# Reading a minibinder interface on Spt5

The target is transcription elongation factor Spt5 from Nitrososphaerota: MSQADKKFQIFAIRTTVGQEKNVARLLSNRIDTEAGDIASIFILPMLKGYVFIEGVDKDRIALLTQGMMHVKSRPITAVSIDELKQHIVERPVIETINEGEMVEVIAGPLKGVTGKVLRIDRQKNSVTIELTESIYPLPISVPARQLRPIRQQQETR

The starting minibinder has 69 residues: PRTAYVEFALMTIPLMRRTGDPRLKMTVYPLPRRPRPGETEEEREEDLQRARRLQAEMDRLAEELRRAQ

The predicted pose of the binder on its target:
Amino acid sequence: MSQADKKFQIFAIRTTVGQEKNVARLLSNRIDTEAGDIASIFILPMLKGYVFIEGVDKDRIALLTQGMMHVKSRPITAVSIDELKQHIVERPVIETINEGEMVEVIAGPLKGVTGKVLRIDRQKNSVTIELTESIYPLPISVPARQLRPIRQQQETR
Amino acid sequence: PRTAYVEFALMTIPLMRRTGDPRLKMTVYPLPRRPRPGETEEEREEDLQRARRLQAEMDRLAEELRRAQ
Repeated sequence: MSQADKKFQIFAIRTTVGQEKNVARLLSNRIDTEAGDIASIFILPMLKGYVFIEGVDKDRIALLTQGMMHVKSRPITAVSIDELKQHIVERPVIETINEGEMVEVIAGPLKGVTGKVLRIDRQKNSVTIELTESIYPLPISVPARQLRPIRQQQETR
Repeated sequence: PRTAYVEFALMTIPLMRRTGDPRLKMTVYPLPRRPRPGETEEEREEDLQRARRLQAEMDRLAEELRRAQ
């Protein structure tokens, strides 16, 4: 099947976290738009370390990223639009939570429990917290959507 | 037929309004693409213009939300 018969898909490019906009800008400068085989480059803020390209040929996209700063040497993979849509809902909550921050569990079997964030796993959308009510530190992992930060500081600006 | 960007923008704009969080804004570079099989040039151009309008709406919304914070 020739390249001209291929449909547009979404391809994920792994990047250094925090460099997504730089990579997207570099890609936009390298793309020959006369070929018409790339429809967009986009970044979803809830999916850190990724730049997405809507195109037809992953091998051509791999060539575009060759030697580019901040691009990881991971294989470029196609992702479904439905898979990405699931991350939009869950990822915004996890982005409001920081390590060392106090949180409350608002759903699930531990509803009402409070703890301190030890670790955030953005790939699994889960957060490891240390419960404040235990004599022993008891780290547990809960889905980010079950957590709410406890903010006690006054606005300083 | 719509690009993936248009679908995500249509989800993201209401989410930004509901949460008040401007950091949920997408960053996008829409590019002139060839028409899909069965797509007219007019349909392709309409999709590109829609993407540009949605980008402008997200930019305005994000700025509005930043100024409110």

The binder's first helix lies against a hydrophobic patch formed by target I10, F42, I81, L84 and I88, with K85 alongside. Its short strand pairs with the target strand at I41 and I43, and the following loop passes target I31, I38 and F8.

All structures and outcomes here are computed, and none is measured in an experiment. Each mutant is made from the parent, meaning the best design so far, and compared with it.

## F8→Y and R34→V

What happens with F8→Y in the binder's first helix and R34→V in the loop after its strand? The pair is computed to be strongly unfavorable, and the parent stays.

Y8 hydrogen-bonds to the backbone of target I81 but loses target I10. V34 gives up arginine's hydrogen bonds to target Q3 and G36. A hydroxyl among hydrophobic residues may be costly, as may a loosened loop, and this mutant cannot separate them.

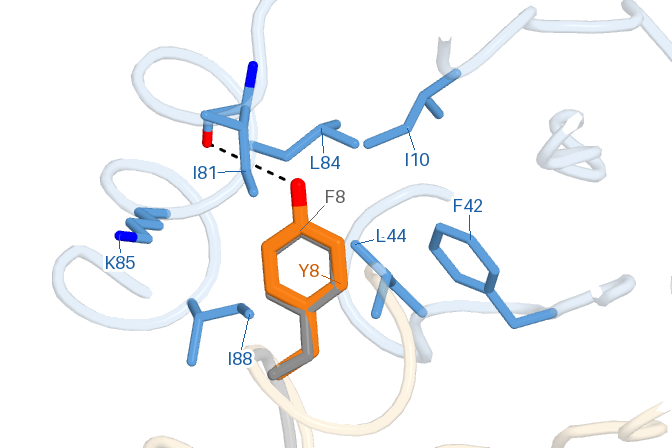
F8→Y near target I10, F42 and I81, with the old side chain gray, the new one orange and target residues blue. These views use one predicted model apiece and draw its polar contacts as dashes; the text goes by what most predictions agree on, which may be fewer bonds.

## R23→I and Y29→G

How does the binder respond to R23→I in the loop before the strand and Y29→G within the strand? This mutant is computed to be unfavorable and is dropped.

R23 only grazes the target, whereas Y29 rests against target A24, R25 and S28. With glycine those contacts disappear, along with backbone hydrogen bonds to target I41 and I43. Its flexibility probably unsettles the strand pairing.

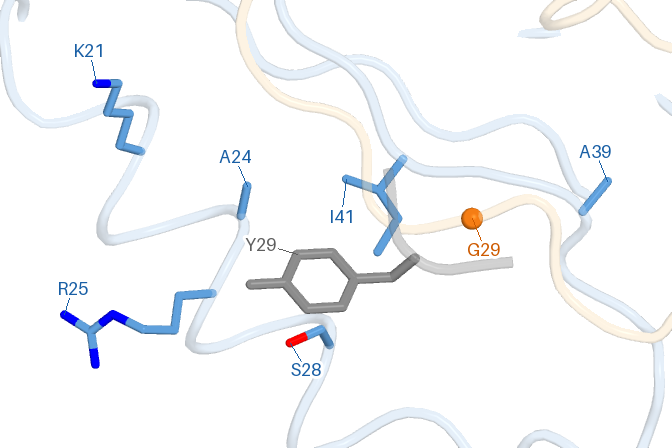
Y29→G beside target A24, R25, S28 and I41.

## L31→F

What does L31→F do, just past the binder's strand? It is computed to be favorable, and this mutant becomes the parent.

F31 retains leucine's contacts with target I31, I38 and I41 and the backbone hydrogen bond to A39, while also reaching target S28, T33 and S40. The broad ring seems to fill the space between the target's helix and strand more fully.

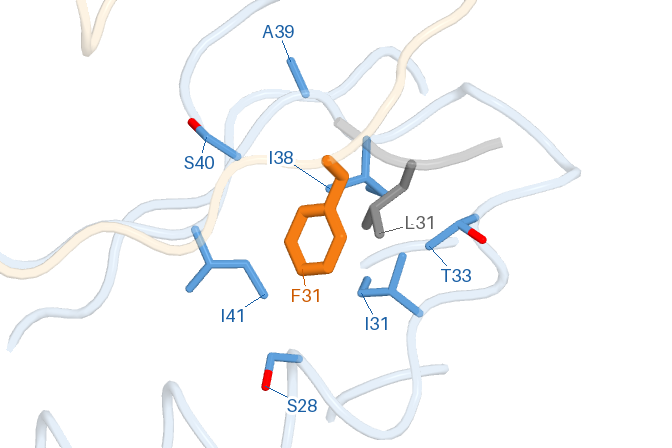
L31→F among target S28, I31, I38 and I41.

## F31→E and R34→Y

What follows from F31→E and R34→Y in that same loop? The result is computed to be strongly unfavorable, so neither is kept.

E31 loses all the ring's steady contacts and the hydrogen bond to target A39. Y34 leans on target T33 in place of bonding to Q3 and G36, and the binder shifts on the target. A carboxylate likely suits this hydrophobic spot poorly, though either substitution could drive the loss.

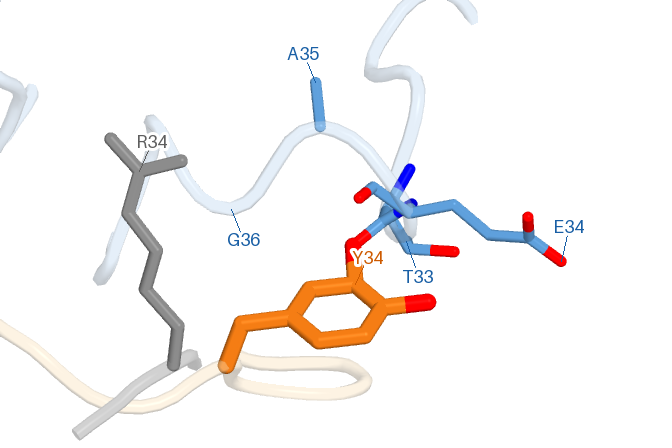
R34→Y near target T33 and G36, with the old binder laid onto the new pose.

## F8→L and R36→F

How do F8→L in the first helix and R36→F in the loop after the strand fare? Together they are computed to be favorable, and both are carried forward.

L8 loses target I10 but holds F42, I81, L84, K85 and I88, so this patch does not appear to need a ring. Binder R36 has no steady contact in the parent, while F36 settles against target F8, as does binder R34. Either a better helix fit or the aromatic pairing could contribute.

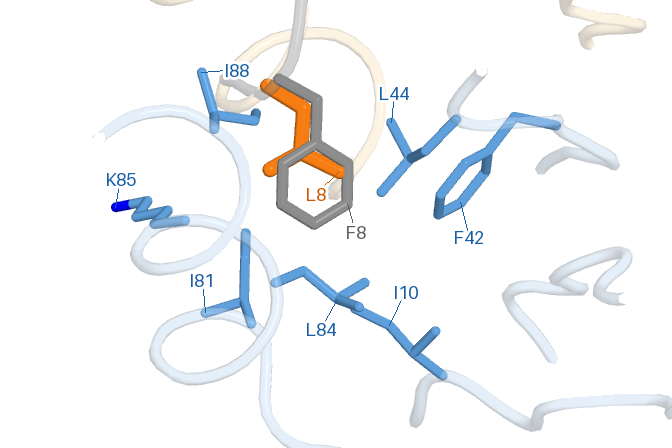
F8→L facing target F42, I81, L84 and I88.

## Y5→A and M11→L

What about Y5→A and M11→L, both in the first helix? The combination is computed to be favorable and supplies the next parent.

Binder position 5 only brushes target S40, F42 and E54, before and after. L11 keeps methionine's contact with target K85 and loses I88. The contacts do not explain the gain. Alanine favors helices more than tyrosine does, which might help, but neither substitution is tested alone.

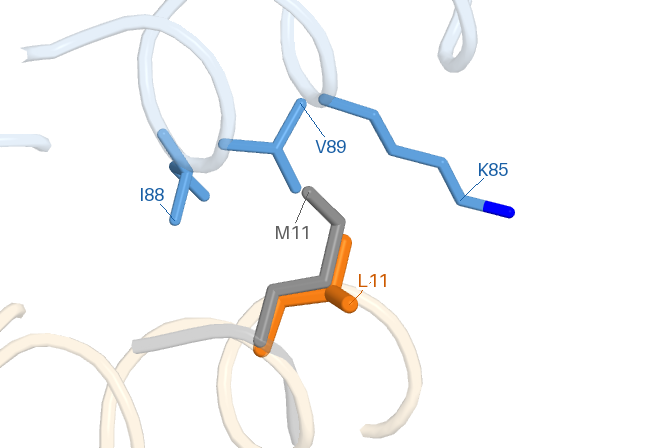
M11→L near target K85 and I88, with the old binder laid onto the new pose.

## R67→I and Q69→H

Do R67→I in the second helix and Q69→H at the binder's tip matter? They are computed to be neutral, and the parent stands.

Position 67 has no lasting target contact in either form, and H69 loses only a faint touch on target R151. This end of the binder seems to contribute little.

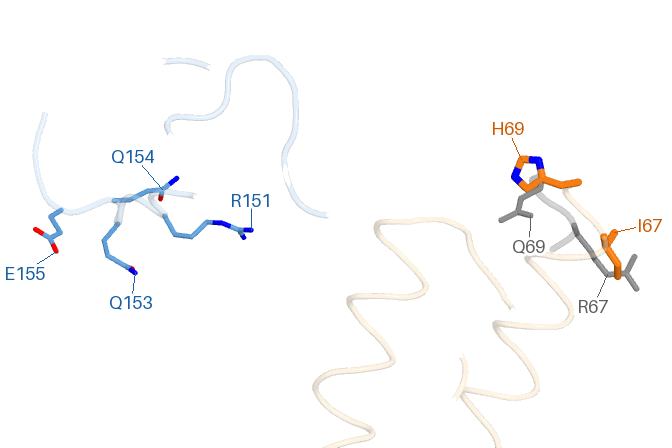
R67→I and Q69→H, with target R151, Q153, Q154 and E155.

## Y29→Q and P32→A

What comes of Y29→Q in the strand and P32→A in the following loop? The effect is computed to be negligible, and neither is adopted.

Q29 gives up the ring's contacts with target A24, S28 and I41, and A32 only skims target T33, where proline rests. Unlike glycine, however, glutamine preserves the backbone hydrogen bond to target I41, suggesting that strand pairing matters more than the ring.

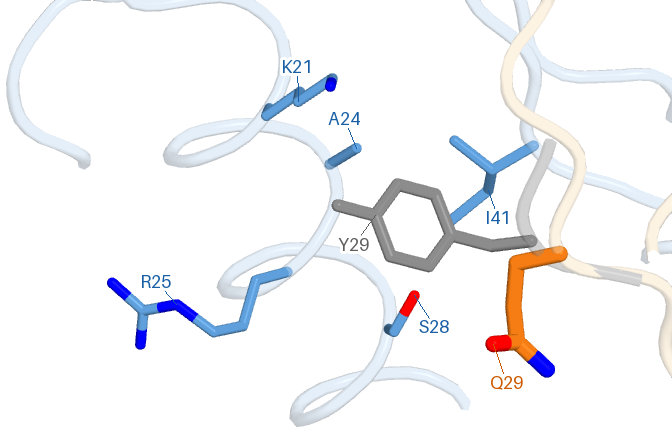
Y29→Q beside target A24, S28 and I41.

## Y29→Q

And what does Y29→Q do alone? It too is computed to be neutral, so tyrosine stays.

Again the ring's contacts go while the bond to target I41 survives. Binder K25 also comes near the similarly charged target K21, with no evident net cost. It now looks unlikely that P32→A masks a large effect in the previous mutant.

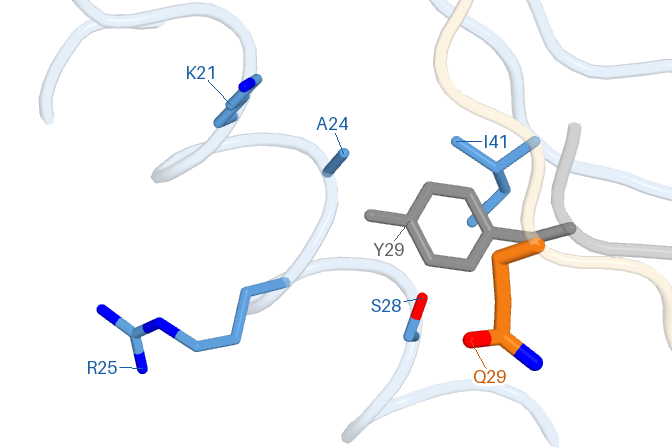
Y29→Q with target K21, A24, S28 and I41.

## L8→Y and R33→L

Where do L8→Y in the first helix and R33→L in the loop after the strand lead? This pair is computed to be strongly unfavorable and is discarded.

Y8 exchanges target F42 for L44. L33 still meets target F8 and A39, although binder F31 no longer rests on A39. These modest changes leave the size of the loss unexplained. Both mutants carrying Y8 fare much worse, which points to a poorly accommodated hydroxyl, but each has a second substitution.

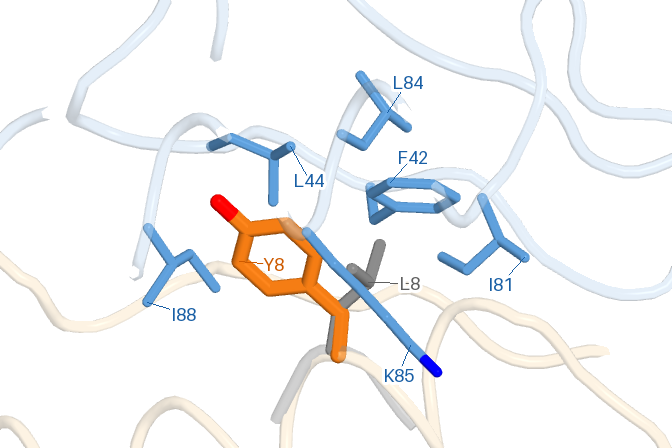
L8→Y among target F42, L44, I81 and I88.

## R18→Q and R67→M

What if each helix loses a positive charge, through R18→Q and R67→M? The mutant is computed to be about level with the parent, which remains.

R18 makes only glancing contacts, including target V89, V93 and R145, and Q18 makes no steady ones. Position 67 stays off the target. Neither charge appears important to the interface.

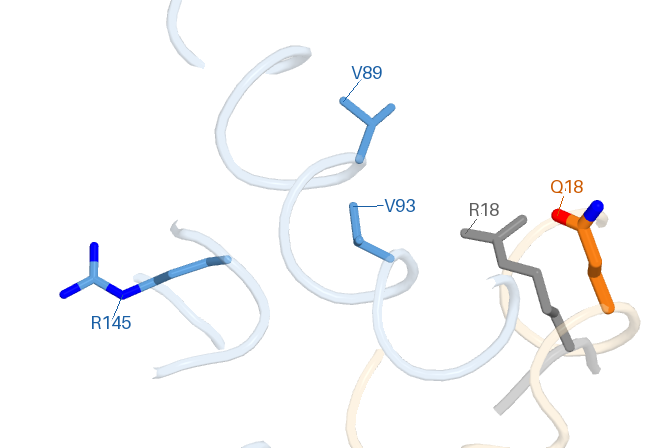
R18→Q near target V89, V93 and R145.

## M26→I and A68→H

How do M26→I, just before the strand, and A68→H in the second helix compare with the parent? They are computed to make little difference and are not kept.

I26 holds target L44 and trades F42 for P45, while a few contacts elsewhere lapse. Neither residue at 68 engages the target. A branched hydrophobic side chain seems an adequate replacement for methionine.

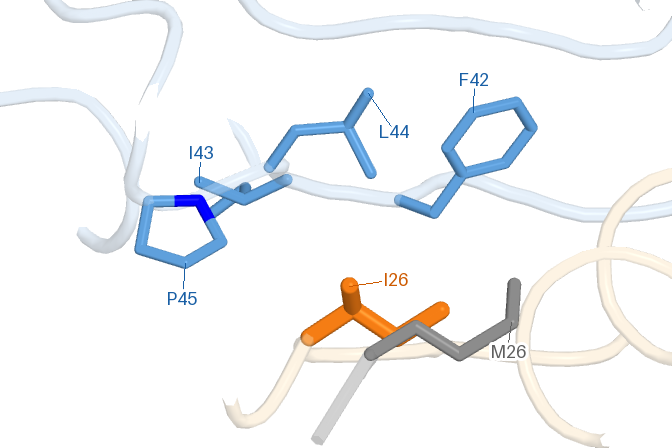
M26→I beside target F42, L44 and P45.

## R23→E

Does reversing a loop charge with R23→E change anything? The reversal is computed to be neutral, leaving the parent in place.

Arginine lightly touches target P45 and T96, and glutamate brushes only P45. Neither forms a salt bridge with the target, which may be why the sign of the charge matters so little.

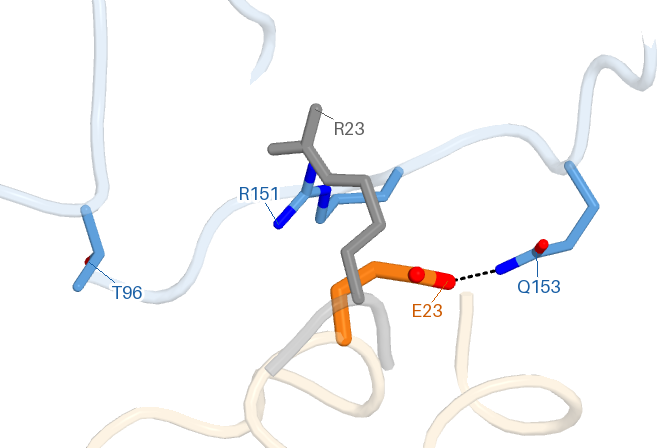
R23→E with target T96, R151 and Q153.

## M26→L and F36→R

What happens when M26→L accompanies F36→R, which restores a starting loop residue? The outcome is computed to be essentially unchanged, and the parent keeps M26 and F36.

L26 retains target L44 but loses F42. R36 lies against target F8, as phenylalanine does, and adds a salt bridge to target E54. Both residues appear workable at 36, hinting that F8→L matters more in the earlier gain, without isolating it.

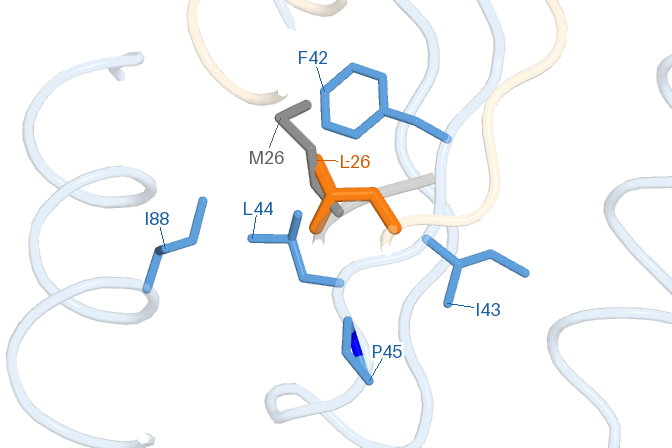
M26→L near target F42, L44 and P45.

## R23→Y

How does an aromatic ring behave in the loop before the strand, with R23→Y? This substitution is computed to be neutral and is left behind.

Y23 merely grazes target P45 and loses arginine's slight contact with T96. Positive, negative and aromatic side chains all fare alike here, as expected at the rim of an interface.

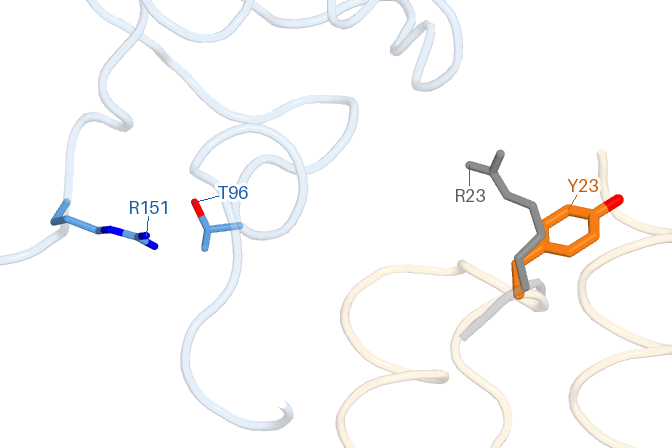
R23→Y with target T96 and R151.

## L11→A and T27→D

What is the balance of L11→A in the first helix and T27→D in the strand? It is computed to be roughly even, so the parent is retained.

A11 loses target K85 and scarcely reaches I88. D27 keeps the backbone hydrogen bond to target I43 and gains a salt bridge with target K21. The new charge pair may offset the lost helix contact, or both effects may be small.

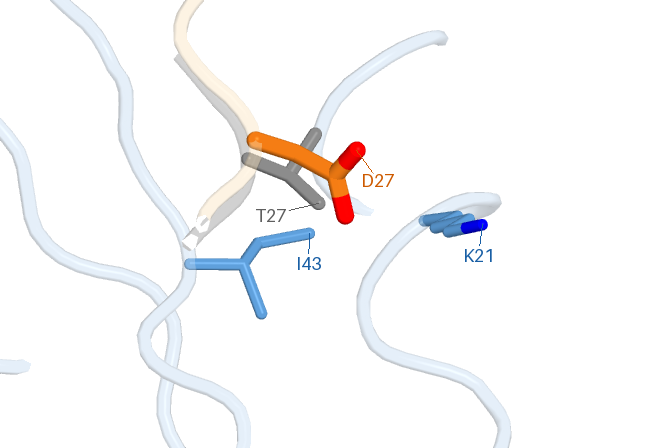
T27→D beside target K21 and I43.

## L15→F and R67→H

What do L15→F in the first helix and R67→H in the second bring? The pair is computed to be neutral, and neither goes forward.

F15 rests on target I88 just as leucine does, so the larger ring finds no new partner. Position 67 still has no steady contact. Binder R34 gains hydrogen bonds to the backbone of target Q3 and K6, without apparent benefit.

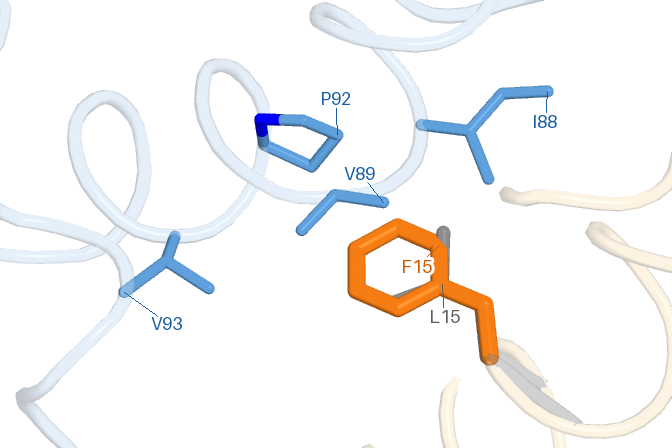
L15→F near target I88 and V89, with the old binder laid onto the new pose.

## What Spt5 asks of a binder

The best design overall has this sequence: PRTAAVELALLTIPLMRRTGDPRLKMTVYPFPRRPFPGETEEEREEDLQRARRLQAEMDRLAEELRRAQ

It carries Y5→A, F8→L, M11→L, L31→F and R36→F. It is computed to be far more favorable than the start, and its interface is predicted with confidence.

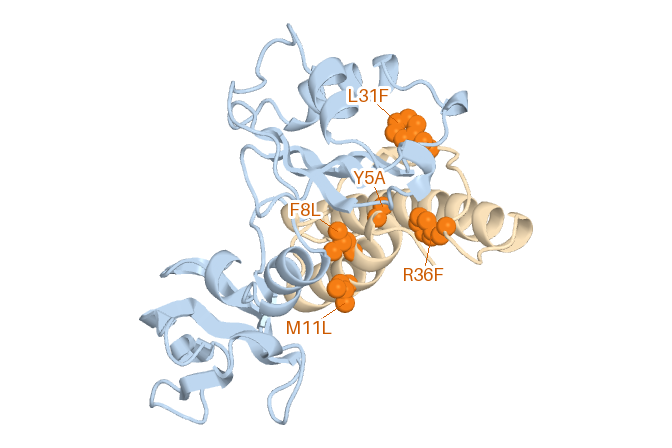
The final complex, with the target pale blue, the binder pale orange and side chains that differ from the start as orange spheres.

The predictions favor hydrophobic anchors flanking a paired strand. At binder position 31, phenylalanine is preferred to leucine against target I31, I38 and I41, the only gain traced to a single substitution. At position 8, a nonpolar side chain such as leucine suits target F42, I81, L84 and I88, with binder L11, L15 and M26 covering the nearby surface.

They also favor keeping the backbone hydrogen bonds from binder positions 27, 29, 31 and 34 to target I43, I41, A39 and G36. Tyrosine or glutamine serves at 29, and phenylalanine or arginine at 36, while positions 18, 23 and 67 to 69 show little preference among the neutral mutants.

The predictions argue against tyrosine at 8, glycine at 29, glutamate at 31 and replacing binder R33 or R34, although each of these warnings comes from mutants with paired substitutions.